Designing a nanobody against an SMI1-KNR4 cell-wall protein

The target is an SMI1-KNR4 cell-wall protein from Thermoactinomycetaceae.

Target sequence: MSQEKILSMIQQYGNNRSFTGPVDDSRIKQIENMLEVTLPDDYKWFVRNFGHGGIAGVEILGIAKTEIPTCVKSTQTYREEGLPHSLVVIENCDEWVYCLDTSKLVNGECPVIDWDFLGNAGIQTYKNFYEFLSDRFSDAVENLYDDETNGSYDYL

Starting nanobody, numbered sequentially along the chain: QVQLQESGGGLVQPGGSLRLSCAASGFTISRSSMSWVRQAPGEGREWVSSIRGRRGRKYYADSVKGRFTIARDNVKNTLYLLMDSLKSDDTAVYYCARADLKELTASWGQGTQVTVSS

Structure prediction before any mutation:
């Protein structure tokens, strides 16, 4: 269900530059070893098939062409700034990051939550990576059309 | 250089209302995510509300949901917190804040005192 929606959006809005491409399971194991976590199955599916990337301006961290996986580099950077050890950074939104919460891994599934330097965590919570990615891609695609409007206001 | 300045706090009776303002400079509030955070005496900081992104999605802590409203005025570059049905538990210093994860910095205002007392 959510996987089908994700694939449909990638097919409709993606191109040959949207993602770095498939990777071997050994590279996915590298993430788990370097971060000392167990990853959820839905995120591993994404990384295995797409590596790193996204559509409509959404960029999901994973494994790109660099020696160190992009999700590892970002997670290690924010661990130095107080990120809990069980969180794995999967998207940088400038003012917050989205993370897999591997401390709550159950049956190969864990939530996605946000985190920022203000001490906020879990303002937004998604049941799993598929739900997170489906919402992020849908939201980003809607924004492609909103950028053509002038002078919007965020009044009550 | 990012600057945030809160105003609009004061003393109010239970059930009363206040509107807090946060004047922002050094960045454009319309494409930024902003938060209100409060700190009661002797307690840690408590997240209250956030407005995120260009579309301005609004988020609230369970303790204030239905009573507080976050808003921003993109012309005045100002963030607001409209507080209704105030309770004594809402007594705190209220800060507006912005995180910048690319620069690994956070910006806070100096805070405005809200006191709910009978």
């Amino acid at each position: 269900m959510s996987q089908e929606k994700i694939l449909s959006m990638i097919q409709q809005y993606g191109n040959n530059r949207s993602f770095t491409g498939p990777v071997d399971d050994s590279r996915i194991k590298q993430i788990e070893n370097m971060l000392e976590v167990t990853l959820p199955d839905d995120y591993k599916w994404f990384v295995r098939n797409f590596g790193h990337g996204g559509i409509a301006g959404v960029e999901i961290l994973g494994i790109a062409k660099t020696e160190i996986p992009t999700c590892v580099k970002s997670t290690q950077t924010y661990r130095e700034e107080g990120l809990p050890h069980s969180l794995v950074v999967i998207e940088n939104c400038d003012e917050w990051v989205y993370c897999l919460d591997t401390s709550k891994l159950v049956n190969g599934e864990c939530p996605v939550i946000d985190w920022d330097f203000l001490g906020n965590a879990g303002i937004q919570t998604y049941k799993n990576f598929y739900e997170f990615l489906s919402d992020r891609f849908s939201d980003a695609v809607e924004n492609l059309y909103d950028d053509e409007t002038n002078g919007s206001y965020d009044y009550l | 250089q990012v600057q945030l300045q809160e105003s609009g706090g004061g003393l109010v009776q239970p059930g009363g209302s206040l509107r807090l303002s946060c004047a922002a400079s050094g960045f454009t509030i319309s494409r930024s995510s902003m938060s209100w955070v409060r700190q009661a005496p002797g307690e840690g900081r408590e997240w209250v509300s956030s407005i995120r992104g260009r579309r301005g999605r609004k988020y609230y802590a369970d303790s204030v949901k239905g009573r507080f409203t976050i808003a921003r005025d993109n012309v005045k570059n100002t963030l607001y917190l409209l507080m209704d049905s105030l309770k004594s538990d809402d007594t705190a210093v209220y800060y507006c804040a912005r995180a910048d994860l690319k620069e690994l910095t956070a910006s806070w205002g100096q805070g405005t005192q809200v006191t709910v007392s009978s």

Every structure and outcome here comes from computational prediction rather than measurement.

True or false: S33V, in the binder's CDR1, leaves predicted binding about equal to that of the starting design, our first parent? False; the variant is predicted to bind worse. Ser33 rests against the target's Glu95 and Trp96, and with valine no reliable complex emerges. This spot may have little room for anything larger than serine.

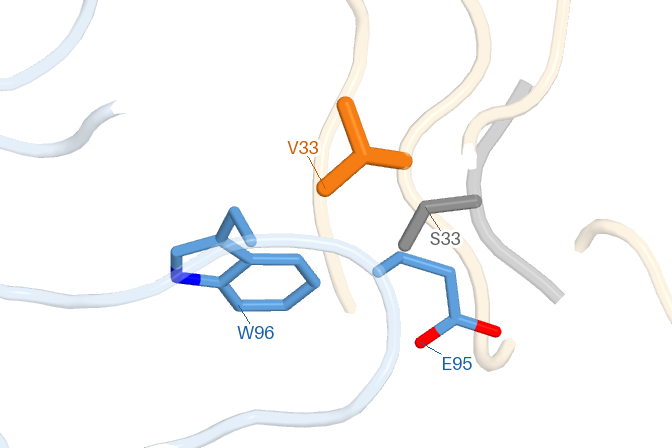
S33V beside target Glu95 and Trp96, with the old side chain gray, the new one orange and target residues blue. Here and below, any dashes link polar atoms that lie close in one sampled model; the text goes by what most predictions agree on, which may be fewer bonds.

Does S35F+A97L bring stronger binding than the parent's? No, predicted binding weakens. The binder's Ser35 grazes target Leu118 and Asn120, while Ala97 of CDR3 sits against Leu118. The variant cannot be placed with confidence. Two enlarged side chains may crowd the same leucine, though their effects cannot be separated.

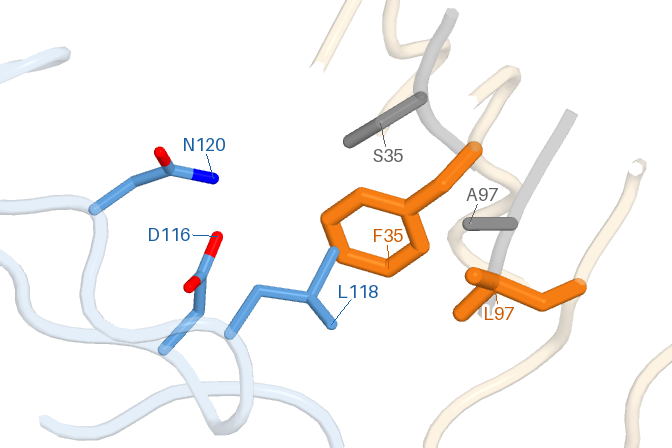
S35F+A97L with target Asp116, Leu118 and Asn120.

Would you keep R52T+L104I or drop it? Drop it; modelled binding suffers. Arg52 in CDR2 lies against target Trp96 and Ile123, forms a salt bridge with Asp114 and hydrogen-bonds to Gln124. Leu104 in CDR3 meets target Tyr78, Glu81 and Phe117. The new contacts are uncertain. Threonine probably lacks arginine's reach, but isoleucine could also contribute.

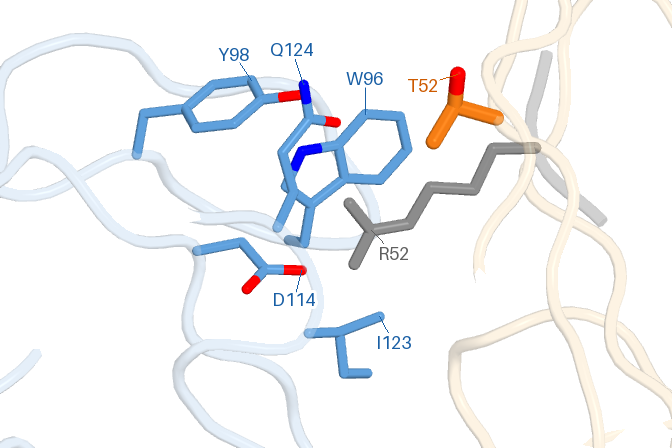
R52T with target Trp96, Asp114, Ile123 and Gln124.

Is L101W better, worse or a tie? Worse, by prediction. Leu101 of CDR3 nestles among target Tyr78, Asp94, Glu95, Trp96 and Phe117, with backbone hydrogen bonds to Tyr78 and Asp94. Tryptophan yields no dependable bound structure, suggesting that its broad, rigid rings fit this pocket poorly.

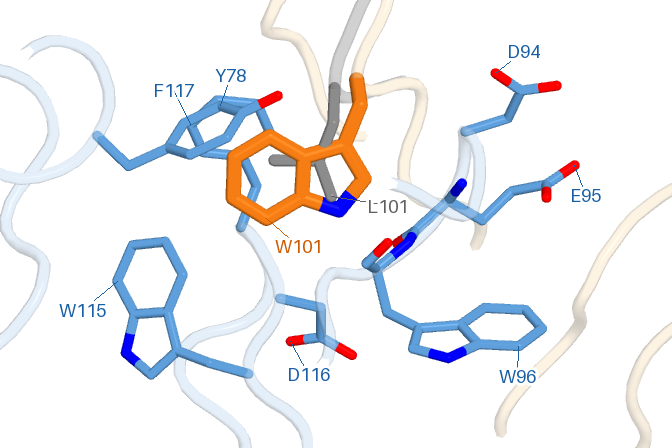
L101W with target Tyr78, Asp94, Glu95, Trp96 and Phe117.

Would K102W+L104I count as affinity maturation? No, it erodes predicted affinity. Tryptophan removes the charge that pairs the binder's Lys102 with target Asp94, and isoleucine reshapes the side chain facing target Tyr78, Glu81 and Phe117. The variant has no clear placement, and either substitution could be responsible.

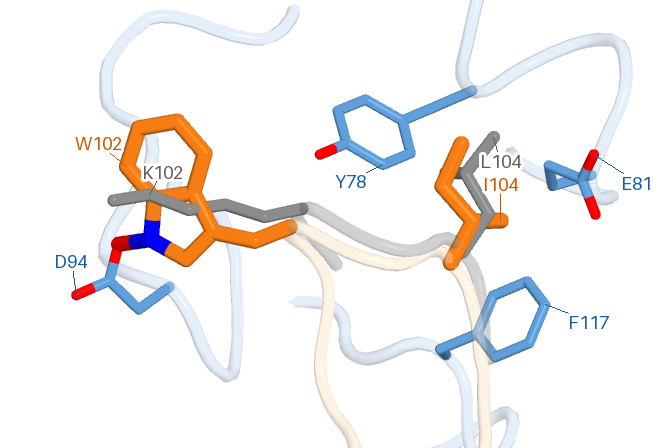
K102W+L104I with target Tyr78, Glu81, Asp94 and Phe117.

Is it true that Y59L+K102H and the parent bind about equally? True, as modelled, so the parent stays. In CDR2, Leu59 keeps tyrosine's packing against target Ile123 and Gln124 but loses the hydrogen bond to Gln124. His102 replaces the salt bridge to target Asp94 with a hydrogen bond, and the binder's Arg52 slips off Ile123. The lost interactions appear dispensable in this combination.

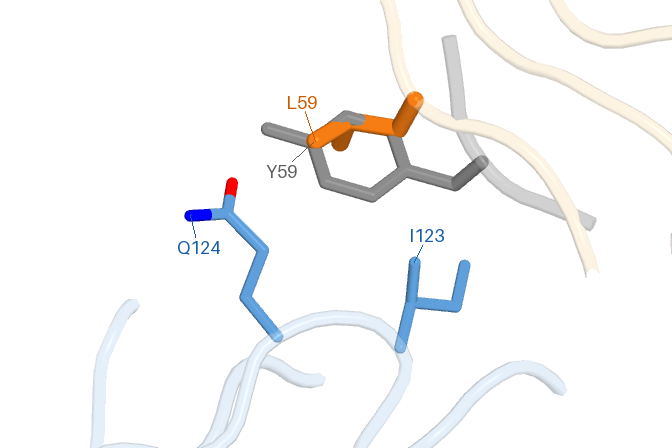
Y59L with target Ile123 and Gln124.

Does R55Y+A97V strengthen binding? No, it is expected to weaken it. Arg55 in CDR2 lies along target Asp139 and Asn143, making a salt bridge to the first and a hydrogen bond to the second. Tyrosine gives up that charge, while valine adds bulk beside target Leu118. Both are plausible costs, but there is no trustworthy complex to inspect.

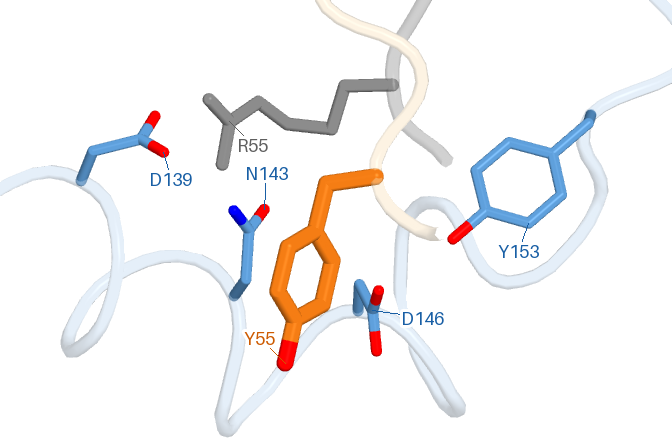
R55Y with target Asp139, Asn143, Asp146 and Tyr153.

Should K58H be kept or dropped? Either would do; predicted binding hardly shifts, and the parent is retained. Lys58 in CDR2 only brushes the target's tail at Asp154, Tyr155 and Leu156, and histidine finds no lasting partner. The position seems to contribute little.

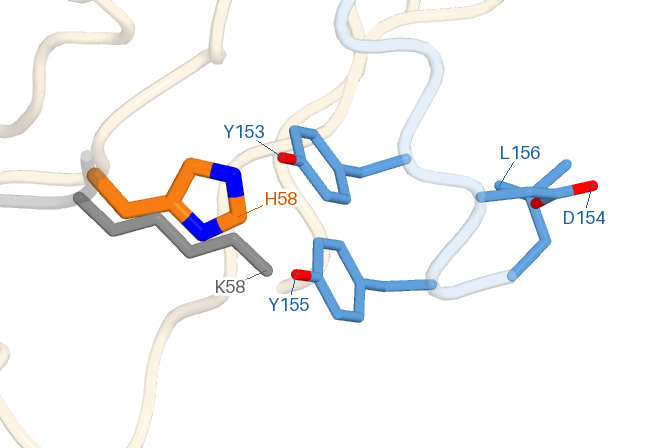
K58H with target Asp154, Tyr155 and Leu156.

How would you call R52W+R54T: better, worse or tied? Worse in the prediction. The parent's Arg52 and Arg54 pair with target Asp114 and Asp147, respectively, and neither replacement can form a salt bridge. The variant's position is unresolved, so lost charge and an awkwardly large tryptophan both remain possible causes.

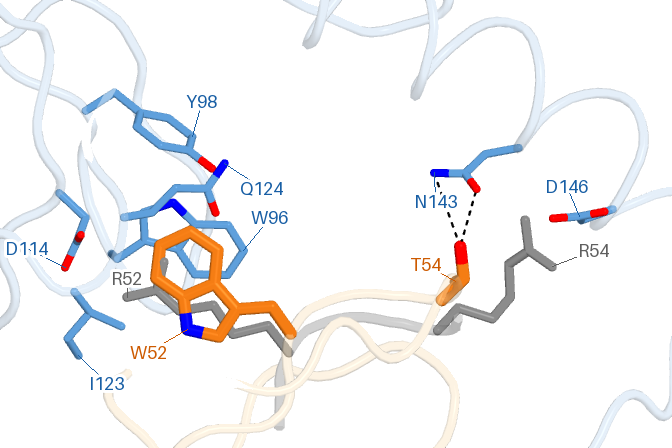
R52W+R54T with target Trp96, Asp114, Gln124, Asn143 and Asp146.

Does L104Y mature affinity? No, computed affinity stays flat and the parent stands. Tyr104 keeps leucine's contacts with target Tyr78, Glu81 and Phe117 and also reaches Thr77. There appears to be room for a ring here, but touching more of the target does not guarantee a gain.

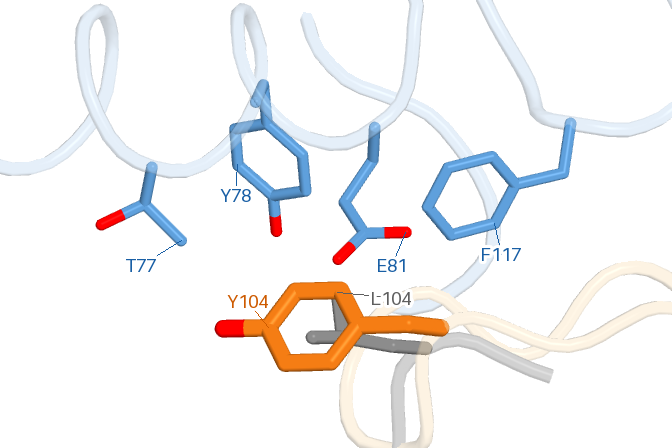
L104Y with target Thr77, Tyr78, Glu81 and Phe117.

True or false: S35T binds about as well as the parent? True, according to the prediction, and serine stays. Where Ser35 skims target Leu118 and Asn120, threonine settles against Leu118. Its extra methyl group seems tolerated without adding much.

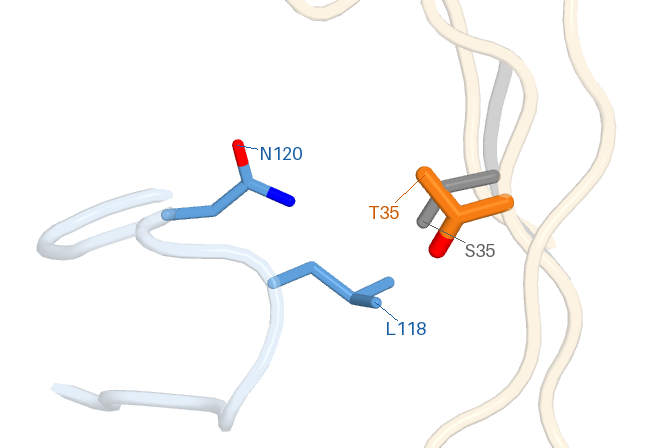
S35T with target Leu118 and Asn120.

Does L101M bring stronger binding? Yes, predicted binding is far stronger, and this variant becomes the parent. Met101 preserves leucine's backbone hydrogen bonds and its packing against target Tyr78, Asp94, Glu95, Trp96 and Phe117, and extends to Val97, Trp115 and Asp116. A long, unbranched, flexible side chain probably follows the pocket into space that leucine misses and rigid tryptophan cannot use.

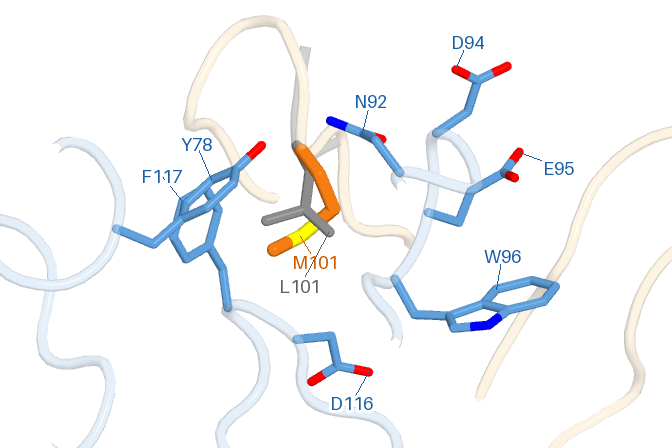
L101M with target Tyr78, Asp94, Trp96, Asp116 and Phe117.

Would you keep R52M+R98E on this new parent? Drop it; modelled binding suffers badly. Met52 lies against target Trp96, Ile123 and Gln124 but loses arginine's salt bridge to Asp114 and hydrogen bond to Gln124. In CDR3, Arg98 pairs with target Glu95, whereas Glu98 merely grazes Leu118. The binder's Arg55 gains contact with target Glu142, and its Leu104 shifts from target Thr77 to Glu81. Removing positive charges and adding a negative one likely suits this acidic surface poorly, though the round isolates neither substitution.

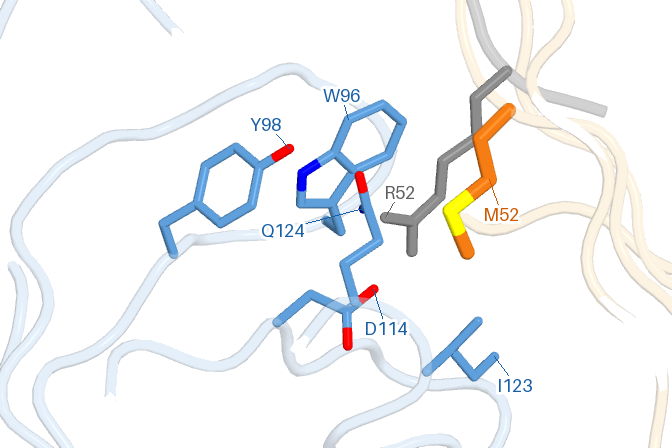
R52M with target Trp96, Asp114, Ile123 and Gln124.

Better, worse or a tie for A99Y+T105V? Far worse, as computed. In CDR3, Ala99 rests on target Leu118, and Thr105 lightly touches Phe117. No convincing complex is found for the variant. Tyrosine may be too large for alanine's place, but the loss of threonine's hydroxyl could matter too.

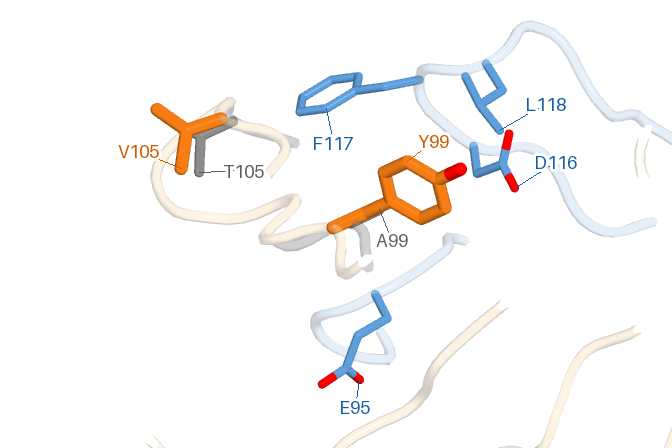
A99Y+T105V with target Glu95, Asp116, Phe117 and Leu118.

Is A97V alone an affinity-maturing substitution? No, predicted affinity falls. Ala97 sits against target Leu118, yet the larger valine scarcely meets it. The binder's Trp108 also loses Leu118 while Ala106 gains it, its Trp47 leaves target Asn120, and its Leu104 trades target Thr77 for Glu81. The added bulk seems to disturb how the neighbouring framework sits.

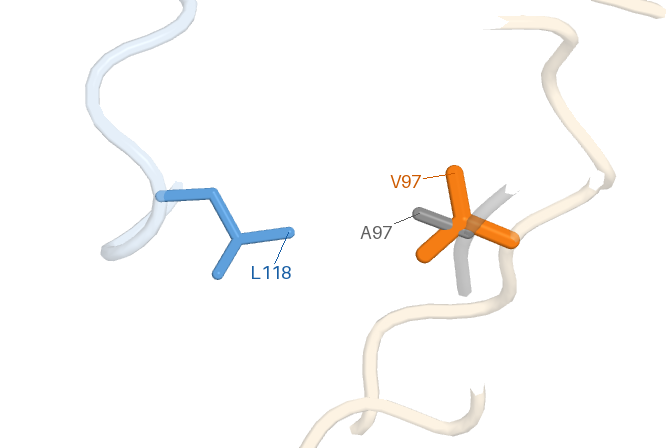
A97V with target Leu118.

Is it true that S33F matches the parent? No, it is predicted to bind worse. Phe33 retains serine's contacts with target Glu95 and Trp96 and adds Ile123, while the binder's Ser32 and Arg52 gain hydrogen bonds to target Glu95 and Tyr98, respectively. These gains do not explain the decline, although the valine result also suggests a preference for small, polar serine.

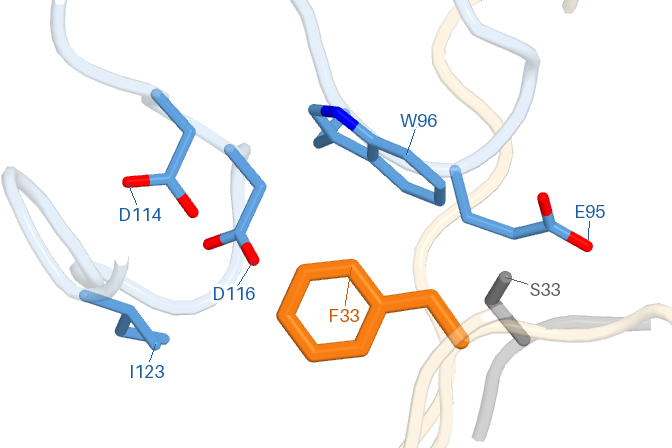
S33F with target Glu95, Trp96 and Ile123.

Does R52Y+L104M bind more strongly than the parent? Yes, stronger binding is predicted, and both substitutions are carried forward. Tyr52 exchanges arginine's salt bridge to target Asp114 for a hydrogen bond, loses the hydrogen bond to Gln124, and packs against both residues as well as Trp96 and Ile123. Met104 keeps target Phe117 and swaps Thr77 and Tyr78 for Glu81. Elsewhere, the binder's Ser32 bonds to target Glu95 and its Ala99 meets Asp116, while its Trp47 leaves Asn120 and its Lys102 loses the bridge to Asp94. Tyrosine's combination of ring and hydroxyl may suit this mixed patch, but neither substitution can be credited alone.

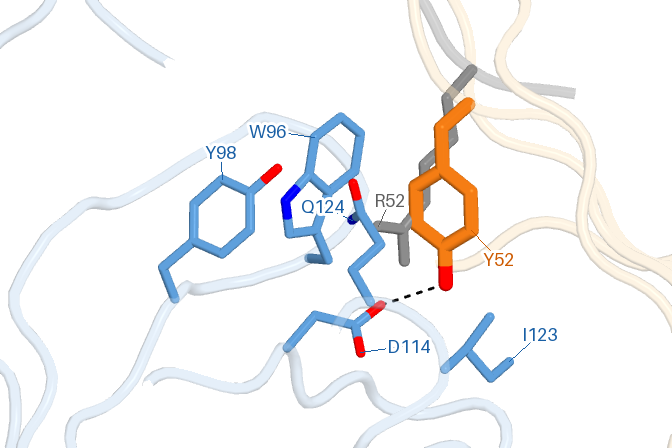
R52Y with target Trp96, Asp114, Ile123 and Gln124.

The best design overall is R52Y+L101M+L104M, which has a confidently modelled interface and is predicted to bind far better than the start.

Final sequence: QVQLQESGGGLVQPGGSLRLSCAASGFTISRSSMSWVRQAPGEGREWVSSIYGRRGRKYYADSVKGRFTIARDNVKNTLYLLMDSLKSDDTAVYYCARADMKEMTASWGQGTQVTVSS

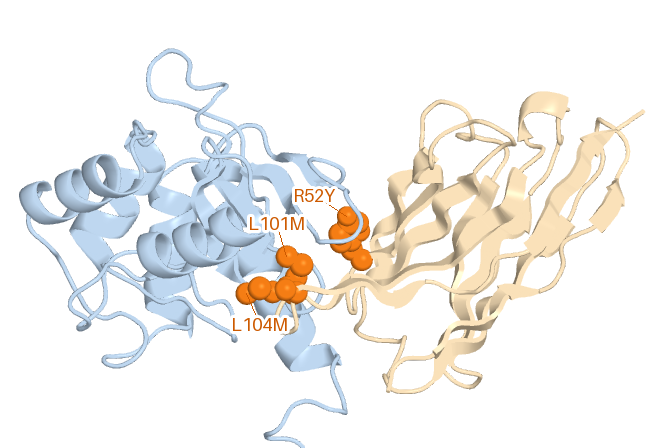
The final complex, with the target pale blue, the binder pale orange and side chains that differ from the start as orange spheres.

So what does this target want from a binder? Most clearly, the predictions favor flexible, hydrophobic methionine at binder position 101, reaching into the pocket around target Tyr78, Trp96 and Phe117. They also favor, as a pair, Tyr52 against target Trp96 and Asp114 and Met104 against Glu81 and Phe117.

Around that core, they favor small side chains: serine at binder position 33, alanine at 97 beside target Leu118 and, less certainly, alanine at 99. The best design keeps Arg54, Arg55 and Arg57 facing the target's acidic stretch from Asp135 to Asp147, and Arg98 facing target Glu95, though none of these arginines is tested alone. Binder positions 58, 59 and 102 appear to allow some variation.

The predictions argue against tryptophan at 101 and larger residues at 33 or 97. More tentatively, the paired substitutions warn against further bulk around target Leu118 and against removing or reversing the charge at binder positions 54, 55 and 98.